# Designing a nanobody against a Dabb family protein

The target was a Dabb family protein from Pseudomonadota. Its binding site consisted of a helical surface bordered by loops.

Target sequence: MVSKKALTLAFAAALFAQAAQADIQHIVVVKYQANTDAGTKADIAKRFLALKDVAKRDGQPYIVSITGGRAISKEGFDQQLEQAFIVTFKNAADRDYFVGKPYRNTMDPDHLALATIVEPLLHRDVDGKVTGLFVFDFNDGAER

Starting nanobody (VHH): EVQLVESGGGLVQAGGSLRLSCVASGIDISDHVMAWYRQPPGNERDWVATITNKRTLYADSVKGRFTVSRDNAKNTLYLQMNSLEPEDTATYYCWDFDEDIWGQGTLVTVSS

In silico complex, binder last:
Amino acid sequence: MVSKKALTLAFAAALFAQAAQADIQHIVVVKYQANTDAGTKADIAKRFLALKDVAKRDGQPYIVSITGGRAISKEGFDQQLEQAFIVTFKNAADRDYFVGKPYRNTMDPDHLALATIVEPLLHRDVDGKVTGLFVFDFNDGAER
Amino acid sequence: EVQLVESGGGLVQAGGSLRLSCVASGIDISDHVMAWYRQPPGNERDWVATITNKRTLYADSVKGRFTVSRDNAKNTLYLQMNSLEPEDTATYYCWDFDEDIWGQGTLVTVSS
């Protein structure tokens, strides 16, 4: 396995700083409370996918792509999570705008509206802790 | 004890106005993300409005009629509701997004 730092530094230095900057993949996977209506889940998915076109930074679209759908694996390793979305950003600044830095209060307002709709519907354990939300970010090719 | 307590609900005729209050105790909400939700009879809770330090956001169904605001000196969130319609009939809840705490709700009934 090649060192992440050594490969990343060599790659960025050899080509172009901006052109070598890998896209960021922001993965969101959700599980809803058991009594959540199927139509509600579908509407949330529609609203989430629409963010690609609706969300703006300084008046311009900044989301490269959003893809998503319901869980379909029969392998038994999806931990019963129900919907997944992958949001692609061209850089960390756009990702930070989307999620907020500091988190939430400075979040993209279209994303924040959706987040306030979704969060009360997320699955929780008996202690009230959210267990129905998984978020994972990575740079394309950073581990190669 | 941390609490959010809504008040100001009641019966109002269509076209009328109400102002809801949500008083926080045990926490300072001045820099929190806060929201109003409503639950129509027999239905799920619906998002109404969100306020941050920088912005206010509204559901399409209430845009132009409802205004969310806060008074940090009174640790209180407000919802001004104008041009009320029978479809606005619901129990209205305030929610602290940062703390994940709900109030107990205040009932608004809009008669035709």

Residues are numbered sequentially along each chain, without an antibody numbering scheme. However plausible, the structures and binding effects described here were computed, not measured.

The site centered on the target's helical stretch from Pro109 to Pro120, flanked by the Arg104–Met107 loop and by Arg124. In the starting design, the binder's CDR2 met target Pro109, Leu112, Ala113 and Thr116, while CDR1 touched Asn105 and Leu112. CDR3 laid Trp95 and Phe97 against target Thr116 and Glu119, and framework residues Tyr37, Trp47 and Trp102 added helix contacts.

In each round, a script mutated the best design so far, called the template.

## Round 1: Asn53→Thr/Leu57→Ile

Predicted binding strength for the Asn53→Thr/Leu57→Ile variant was higher than for the starting design. In CDR2, Asn53 had only grazed target Asn105, whereas Thr53 rested against it and hydrogen-bonded through both backbone and side chain. Ile57 kept leucine's contacts with target Pro109, Leu112 and Ala113.

Binder Thr52 also gained a bond to the target's Asn105 backbone, while binder Tyr37 lost its hold on target Ile117 and Pro120. Better anchoring of the loop may explain the gain, although either mutation could have contributed. This variant became the template.

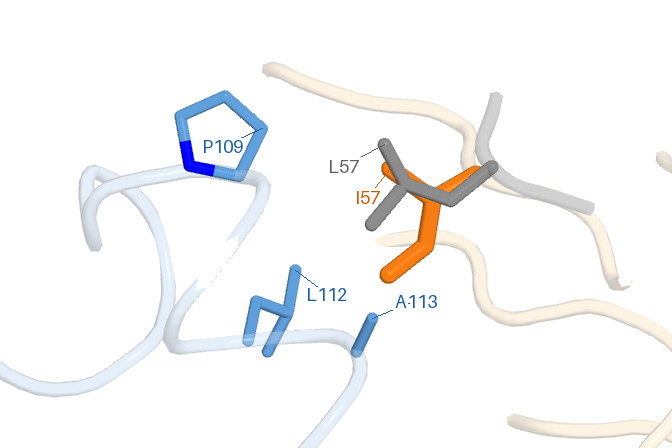
Leu57→Ile is shown with the old side chain in gray, the new in orange, and target Pro109, Leu112 and Ala113 in blue. Dashes in these pictures mark polar contacts in a single prediction; the text counts only contacts that most of the models share.

## Round 2: Thr52→Asn/Arg55→His/Asp100→Asn

For Thr52→Asn/Arg55→His/Asp100→Asn, the computed binding verdict was favorable. In CDR2, Asn52 kept the hydrogen bond to the target's Asn105 backbone and added a bond to that of Arg104 and a contact with Leu112. His55 stayed against target Pro109 but gave up arginine's bonds to the Thr106 and Met107 backbone. In CDR3, Asn100 still touched target Arg124, without aspartate's salt bridge.

An amide can both donate and accept hydrogen bonds, so Asn52 plausibly suited the exposed loop backbone, but its effect was not isolated. All three mutations were carried forward.

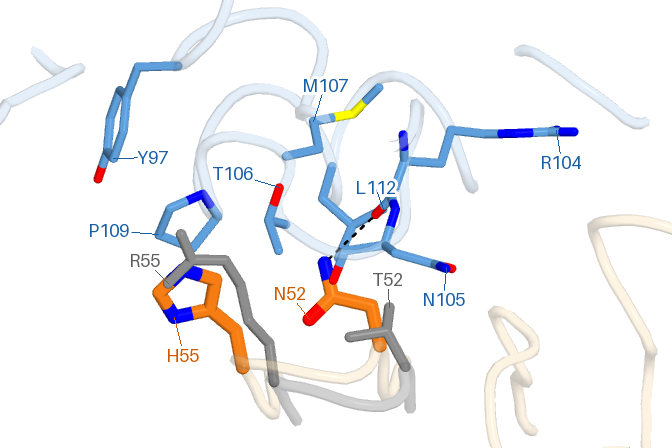
Thr52→Asn and Arg55→His are shown near target residues including Arg104, Asn105, Met107 and Pro109.

## Round 3: Asp31→Glu/Ala35→Asp/Ile57→Leu

Asp31→Glu/Ala35→Asp/Ile57→Leu greatly weakened predicted binding. In the template's CDR1, the Asp31 backbone had bonded to target Asn105, and Ala35 had brushed target Thr116. Binder Ile57 had covered the nonpolar patch around target Leu112.

The variant could not be placed reliably, so its contacts were unknown. Burying a charge at binder position 35 could have been costly, but the other mutations were equally unresolved. The template was kept.

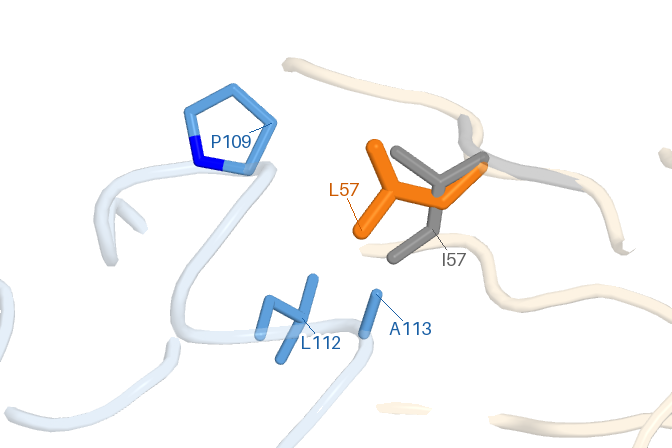
Ile57→Leu is overlaid on the earlier design's pose beside target Pro109, Leu112 and Ala113.

## Round 4: His55→Phe/Ile57→Ser/Asp98→Asn

With His55→Phe/Ile57→Ser/Asp98→Asn in place, the binder was predicted to fall far short of the template. His55 and Ile57 had both leaned on target Pro109, and Asp98 in CDR3 had formed a salt bridge with target Arg104.

No trustworthy arrangement of the complex emerged. A bulkier ring, a hydroxyl facing a nonpolar patch and the loss of a charge pair were all possible causes. None of the mutations was retained.

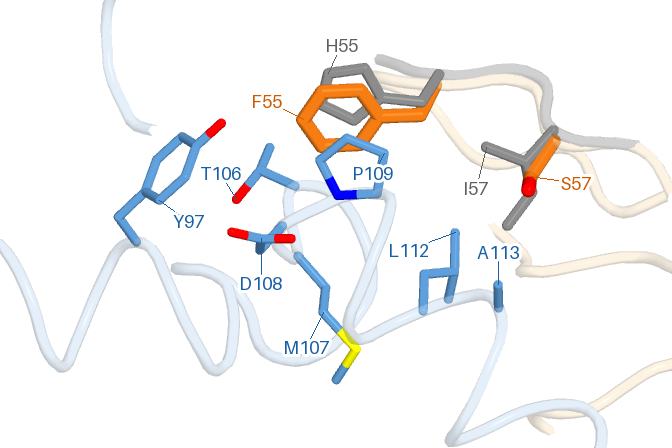
Ile57→Ser and His55→Phe are laid onto the earlier pose near target Met107, Pro109, Leu112 and Ala113.

## Round 5: Ile57→Ala/Phe97→Ala

The Ile57→Ala/Phe97→Ala form was expected to grip the target about as tightly as the template. Ala57 kept contact with target Ala113 but no longer reached Pro109 or Leu112. In CDR3, Phe97 had spread across target Arg104, Ala115, Thr116 and Glu119, whereas Ala97 merely skimmed Arg104 and Glu119.

Binder Asn52 gained a bond to the target's Met107 backbone, which may have offset some lost packing. Evidently, a side chain with broad contacts could still be dispensable. The template stayed unchanged.

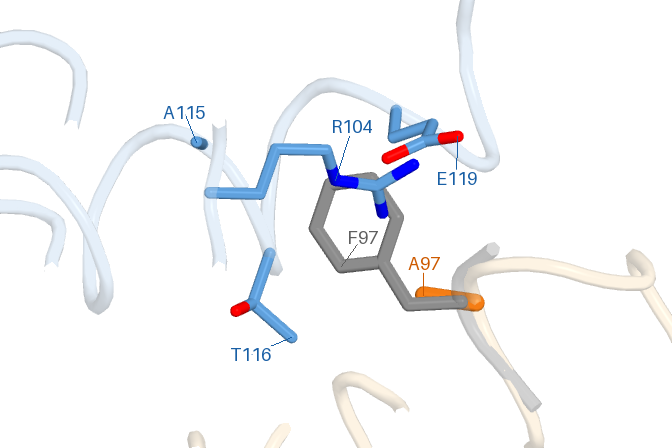
Phe97→Ala is shown with target Arg104, Ala115, Thr116 and Glu119.

## Round 6: Asp98→Gly/Asn100→Asp

As modelled, the Asp98→Gly/Asn100→Asp variant seemed to bind far less strongly than the template. Glycine removed the CDR3 carboxylate that had paired with target Arg104, while aspartate restored a charge where Asn100 had touched target Arg124.

The variant's position on the target was uncertain. Losing the salt bridge or loosening CDR3 with glycine might have been responsible. Both mutations were discarded.

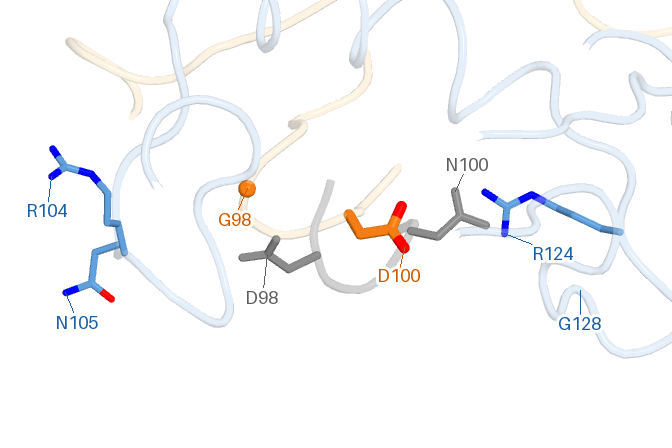
Asn100→Asp and Asp98→Gly are shown with target Arg104, Asn105, Arg124 and Gly128.

## Round 7: Thr50→Ile

Computed binding strength for the Thr50→Ile variant was far lower than for the template. Thr50 in CDR2 had sat against target Leu112 and hydrogen-bonded to Thr116.

Isoleucine removed the hydroxyl and added bulk, and no dependable complex was found. Either crowding against the helix or the missing bond could have mattered, and this mutation alone could not separate them. The template stood.

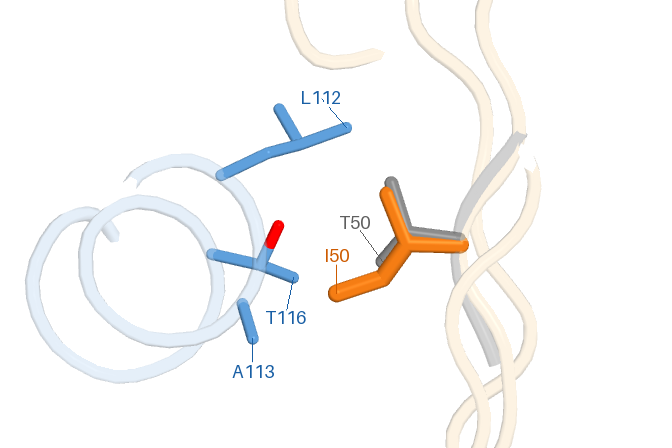
Thr50→Ile is superimposed on the earlier pose beside target Leu112, Ala113 and Thr116.

## Round 8: Ile57→Leu

For Ile57→Leu, the predicted binding verdict was unfavorable. Both isomers met target Pro109, Leu112 and Ala113, so the contacts did not explain the difference. Leucine branches farther from the backbone and perhaps fitted this CDR2 position less comfortably.

This reversal suggested that isoleucine had contributed in round 1, and that leucine alone did not account for the larger loss in round 3. Ile57 remained.

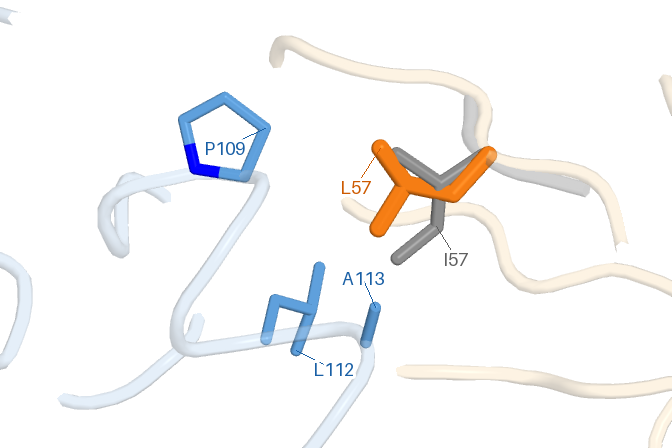
Ile57→Leu is shown facing target Pro109, Leu112 and Ala113.

## Round 9: Lys54→Arg/Ile57→Gly

Lys54→Arg/Ile57→Gly sharply weakened modelled binding. In CDR2, Lys54 had rested on target Thr106, and Ile57 on target Pro109, Leu112 and Ala113. The new contacts could not be established.

Since alanine had been tolerated at position 57 in round 5, lost bulk alone was an unconvincing explanation. Glycine's flexibility or arginine's larger charged group may have disturbed CDR2. The template was kept.

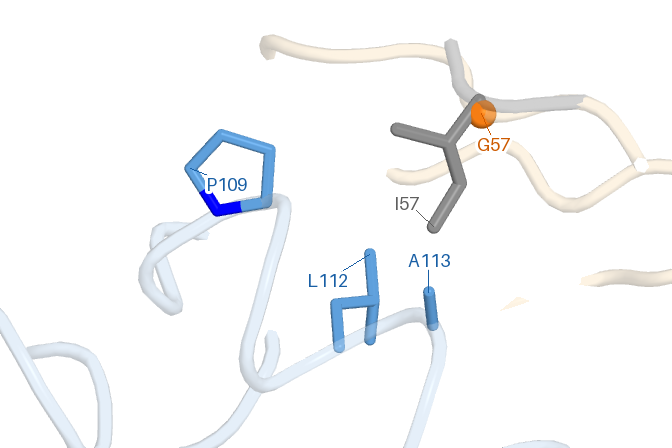
Ile57→Gly is placed on the earlier pose with target Pro109, Leu112 and Ala113.

## Round 10: His55→Val/Asp98→Gln

With His55→Val/Asp98→Gln in place, the binder was predicted to underperform the template by a wide margin. Valine replaced the CDR2 ring that had lain against target Pro109, and neutral glutamine replaced the CDR3 acid paired with target Arg104.

No reliable binding geometry resulted. As in rounds 4 and 6, removing Asp98 accompanied a large loss, which implicated its charge without isolating it. Neither mutation was adopted.

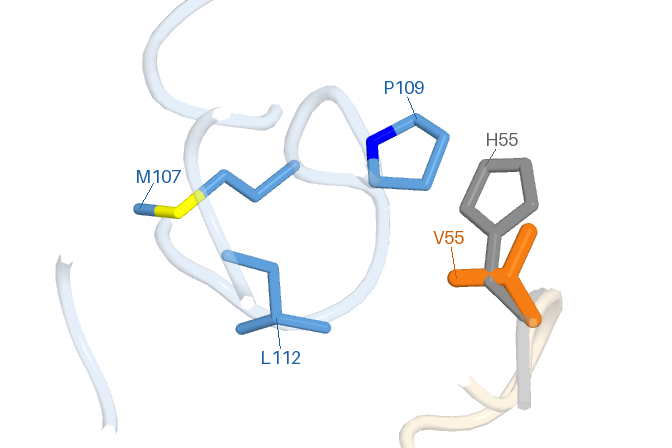
His55→Val is overlaid on the earlier pose near target Met107, Pro109 and Leu112.

## Round 11: Trp95→Gly

The Trp95→Gly form was computed to grip the target far less tightly. Trp95 in CDR3 had covered target Thr116, Glu119 and Pro120, whereas glycine made no lasting contact. Binder Trp102 also lost touch with target Pro120.

A new bond from the binder's Phe97 backbone to target Arg104 did not compensate. The broad indole ring probably both covered the helix and supported its neighbors. The template retained Trp95.

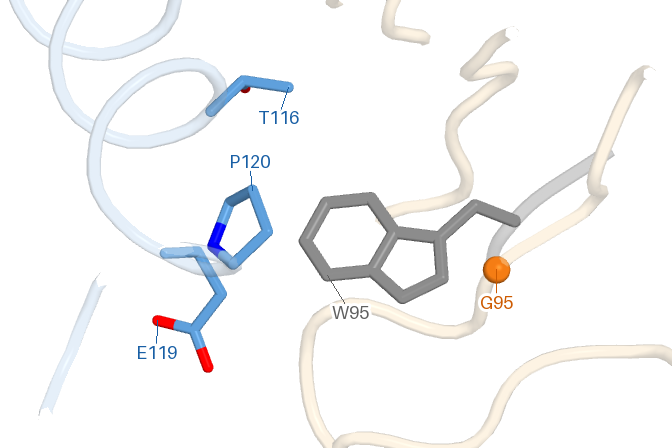
Trp95→Gly is shown with target Thr116, Glu119 and Pro120.

## Round 12: Asp31→Thr/Lys54→Glu/Trp95→His

In the prediction, the Asp31→Thr/Lys54→Glu/Trp95→His variant bound much less strongly than the template. Binder Asp31 and Lys54 had met target Asn105 and Thr106, respectively, and Trp95 had lain along the helix.

The variant's placement was unresolved. Histidine's smaller, more polar ring may have been a poor substitute, consistent with round 11, though the charge changes in CDR1 and CDR2 could also have hurt. The template was unchanged.

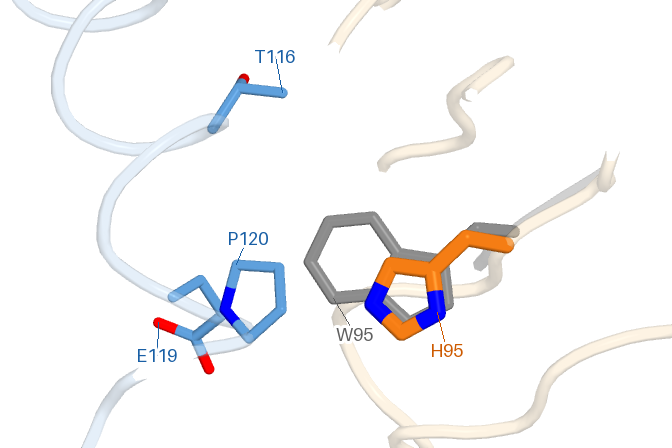
Trp95→His is shown beside target Thr116, Glu119 and Pro120.

## Round 13: Asp31→His/His32→Ser/Asn100→Asp

Expected binding strength for Asp31→His/His32→Ser/Asn100→Asp was far below the template's. In CDR1, Asp31 had bonded to target Asn105 through its backbone, and His32 had only lightly touched it. Binder Asn100 had met target Arg124.

No credible complex was obtained, and the old contacts offered little explanation. Because Asp100 had been compatible with earlier complexes, a reshaped CDR1 was one possibility. The mutations were dropped.

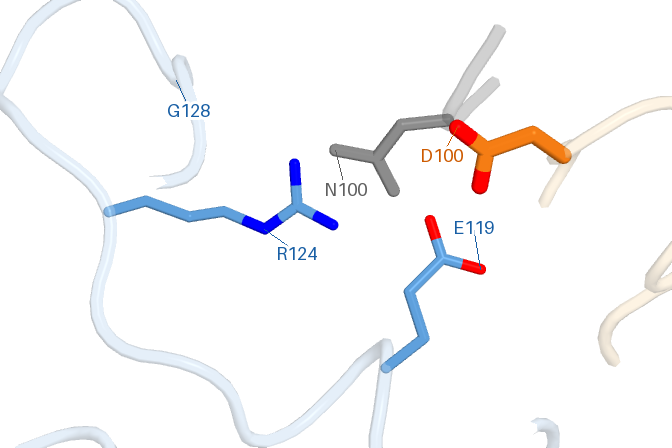
Asn100→Asp is shown with target Glu119, Arg124 and Gly128.

## Round 14: Thr50→Ala

For Thr50→Ala, the modelled binding verdict was favorable. Ala50 gave up threonine's hydrogen bond to target Thr116 but nestled against both that residue and Leu112. Binder Trp47 gained a hydrogen bond to target Thr116, and binder Asn52 bonded to the target's Met107 backbone. Binder Val33 reached target Leu112, while binder Tyr37 lost its packing against Thr116.

Together with round 7, this suggested that space mattered more here than the hydroxyl, with a small side chain letting neighbors settle onto the target. This variant became the template.

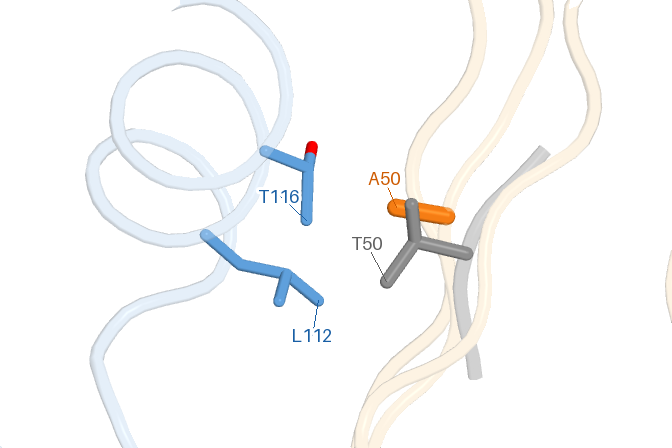
Thr50→Ala is shown with target Leu112 and Thr116.

## Round 15: Val33→Ile

Val33→Ile had essentially no effect on predicted binding. At this CDR1 position, both side chains touched target Arg104 and Leu112. The extra carbon apparently fitted without finding a new partner, and Val33 was kept.

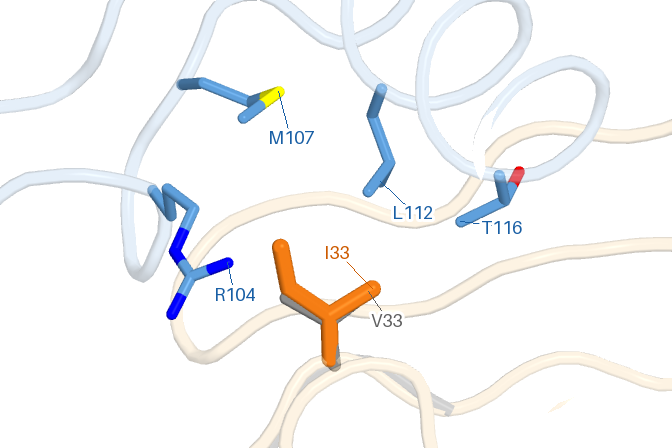
Val33→Ile is shown with target Arg104, Met107, Leu112 and Thr116.

## What the target wants from a binder

The best design came from round 14 and was predicted to bind far better than the start. It carried Thr50→Ala/Thr52→Asn/Asn53→Thr/Arg55→His/Leu57→Ile/Asp100→Asn.

Final sequence: EVQLVESGGGLVQAGGSLRLSCVASGIDISDHVMAWYRQPPGNERDWVAAINTKHTIYADSVKGRFTVSRDNAKNTLYLQMNSLEPEDTATYYCWDFDENIWGQGTLVTVSS

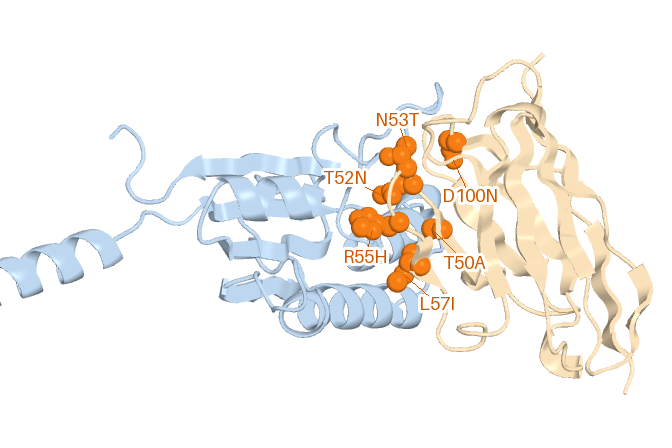
The whole final complex shows the target in pale blue, the binder in pale orange, and side chains that differ from the start as orange spheres.

Along the target's helix, the predictions favored a large aromatic side chain at binder position 95, a small one at 50, and isoleucine over leucine at 57. Single mutations supported each preference. Binder Tyr37, Trp47 and Trp102 completed this surface but were never varied.

At the target's Arg104–Met107 loop, the predictions favored compact hydrogen-bonding residues, binder Asn52 and Thr53, with His55 nearby against target Pro109. That evidence came from combined mutations. So did the case for keeping binder Asp98, whose salt bridge was not among the final design's contacts.

The binder tolerated isoleucine at 33, and alanines at 57 and 97 together. The predictions argued against added bulk at 50 and removing the ring at 95 and, less certainly, against a charge at 35, serine or glycine at 57, and a neutral residue at 98.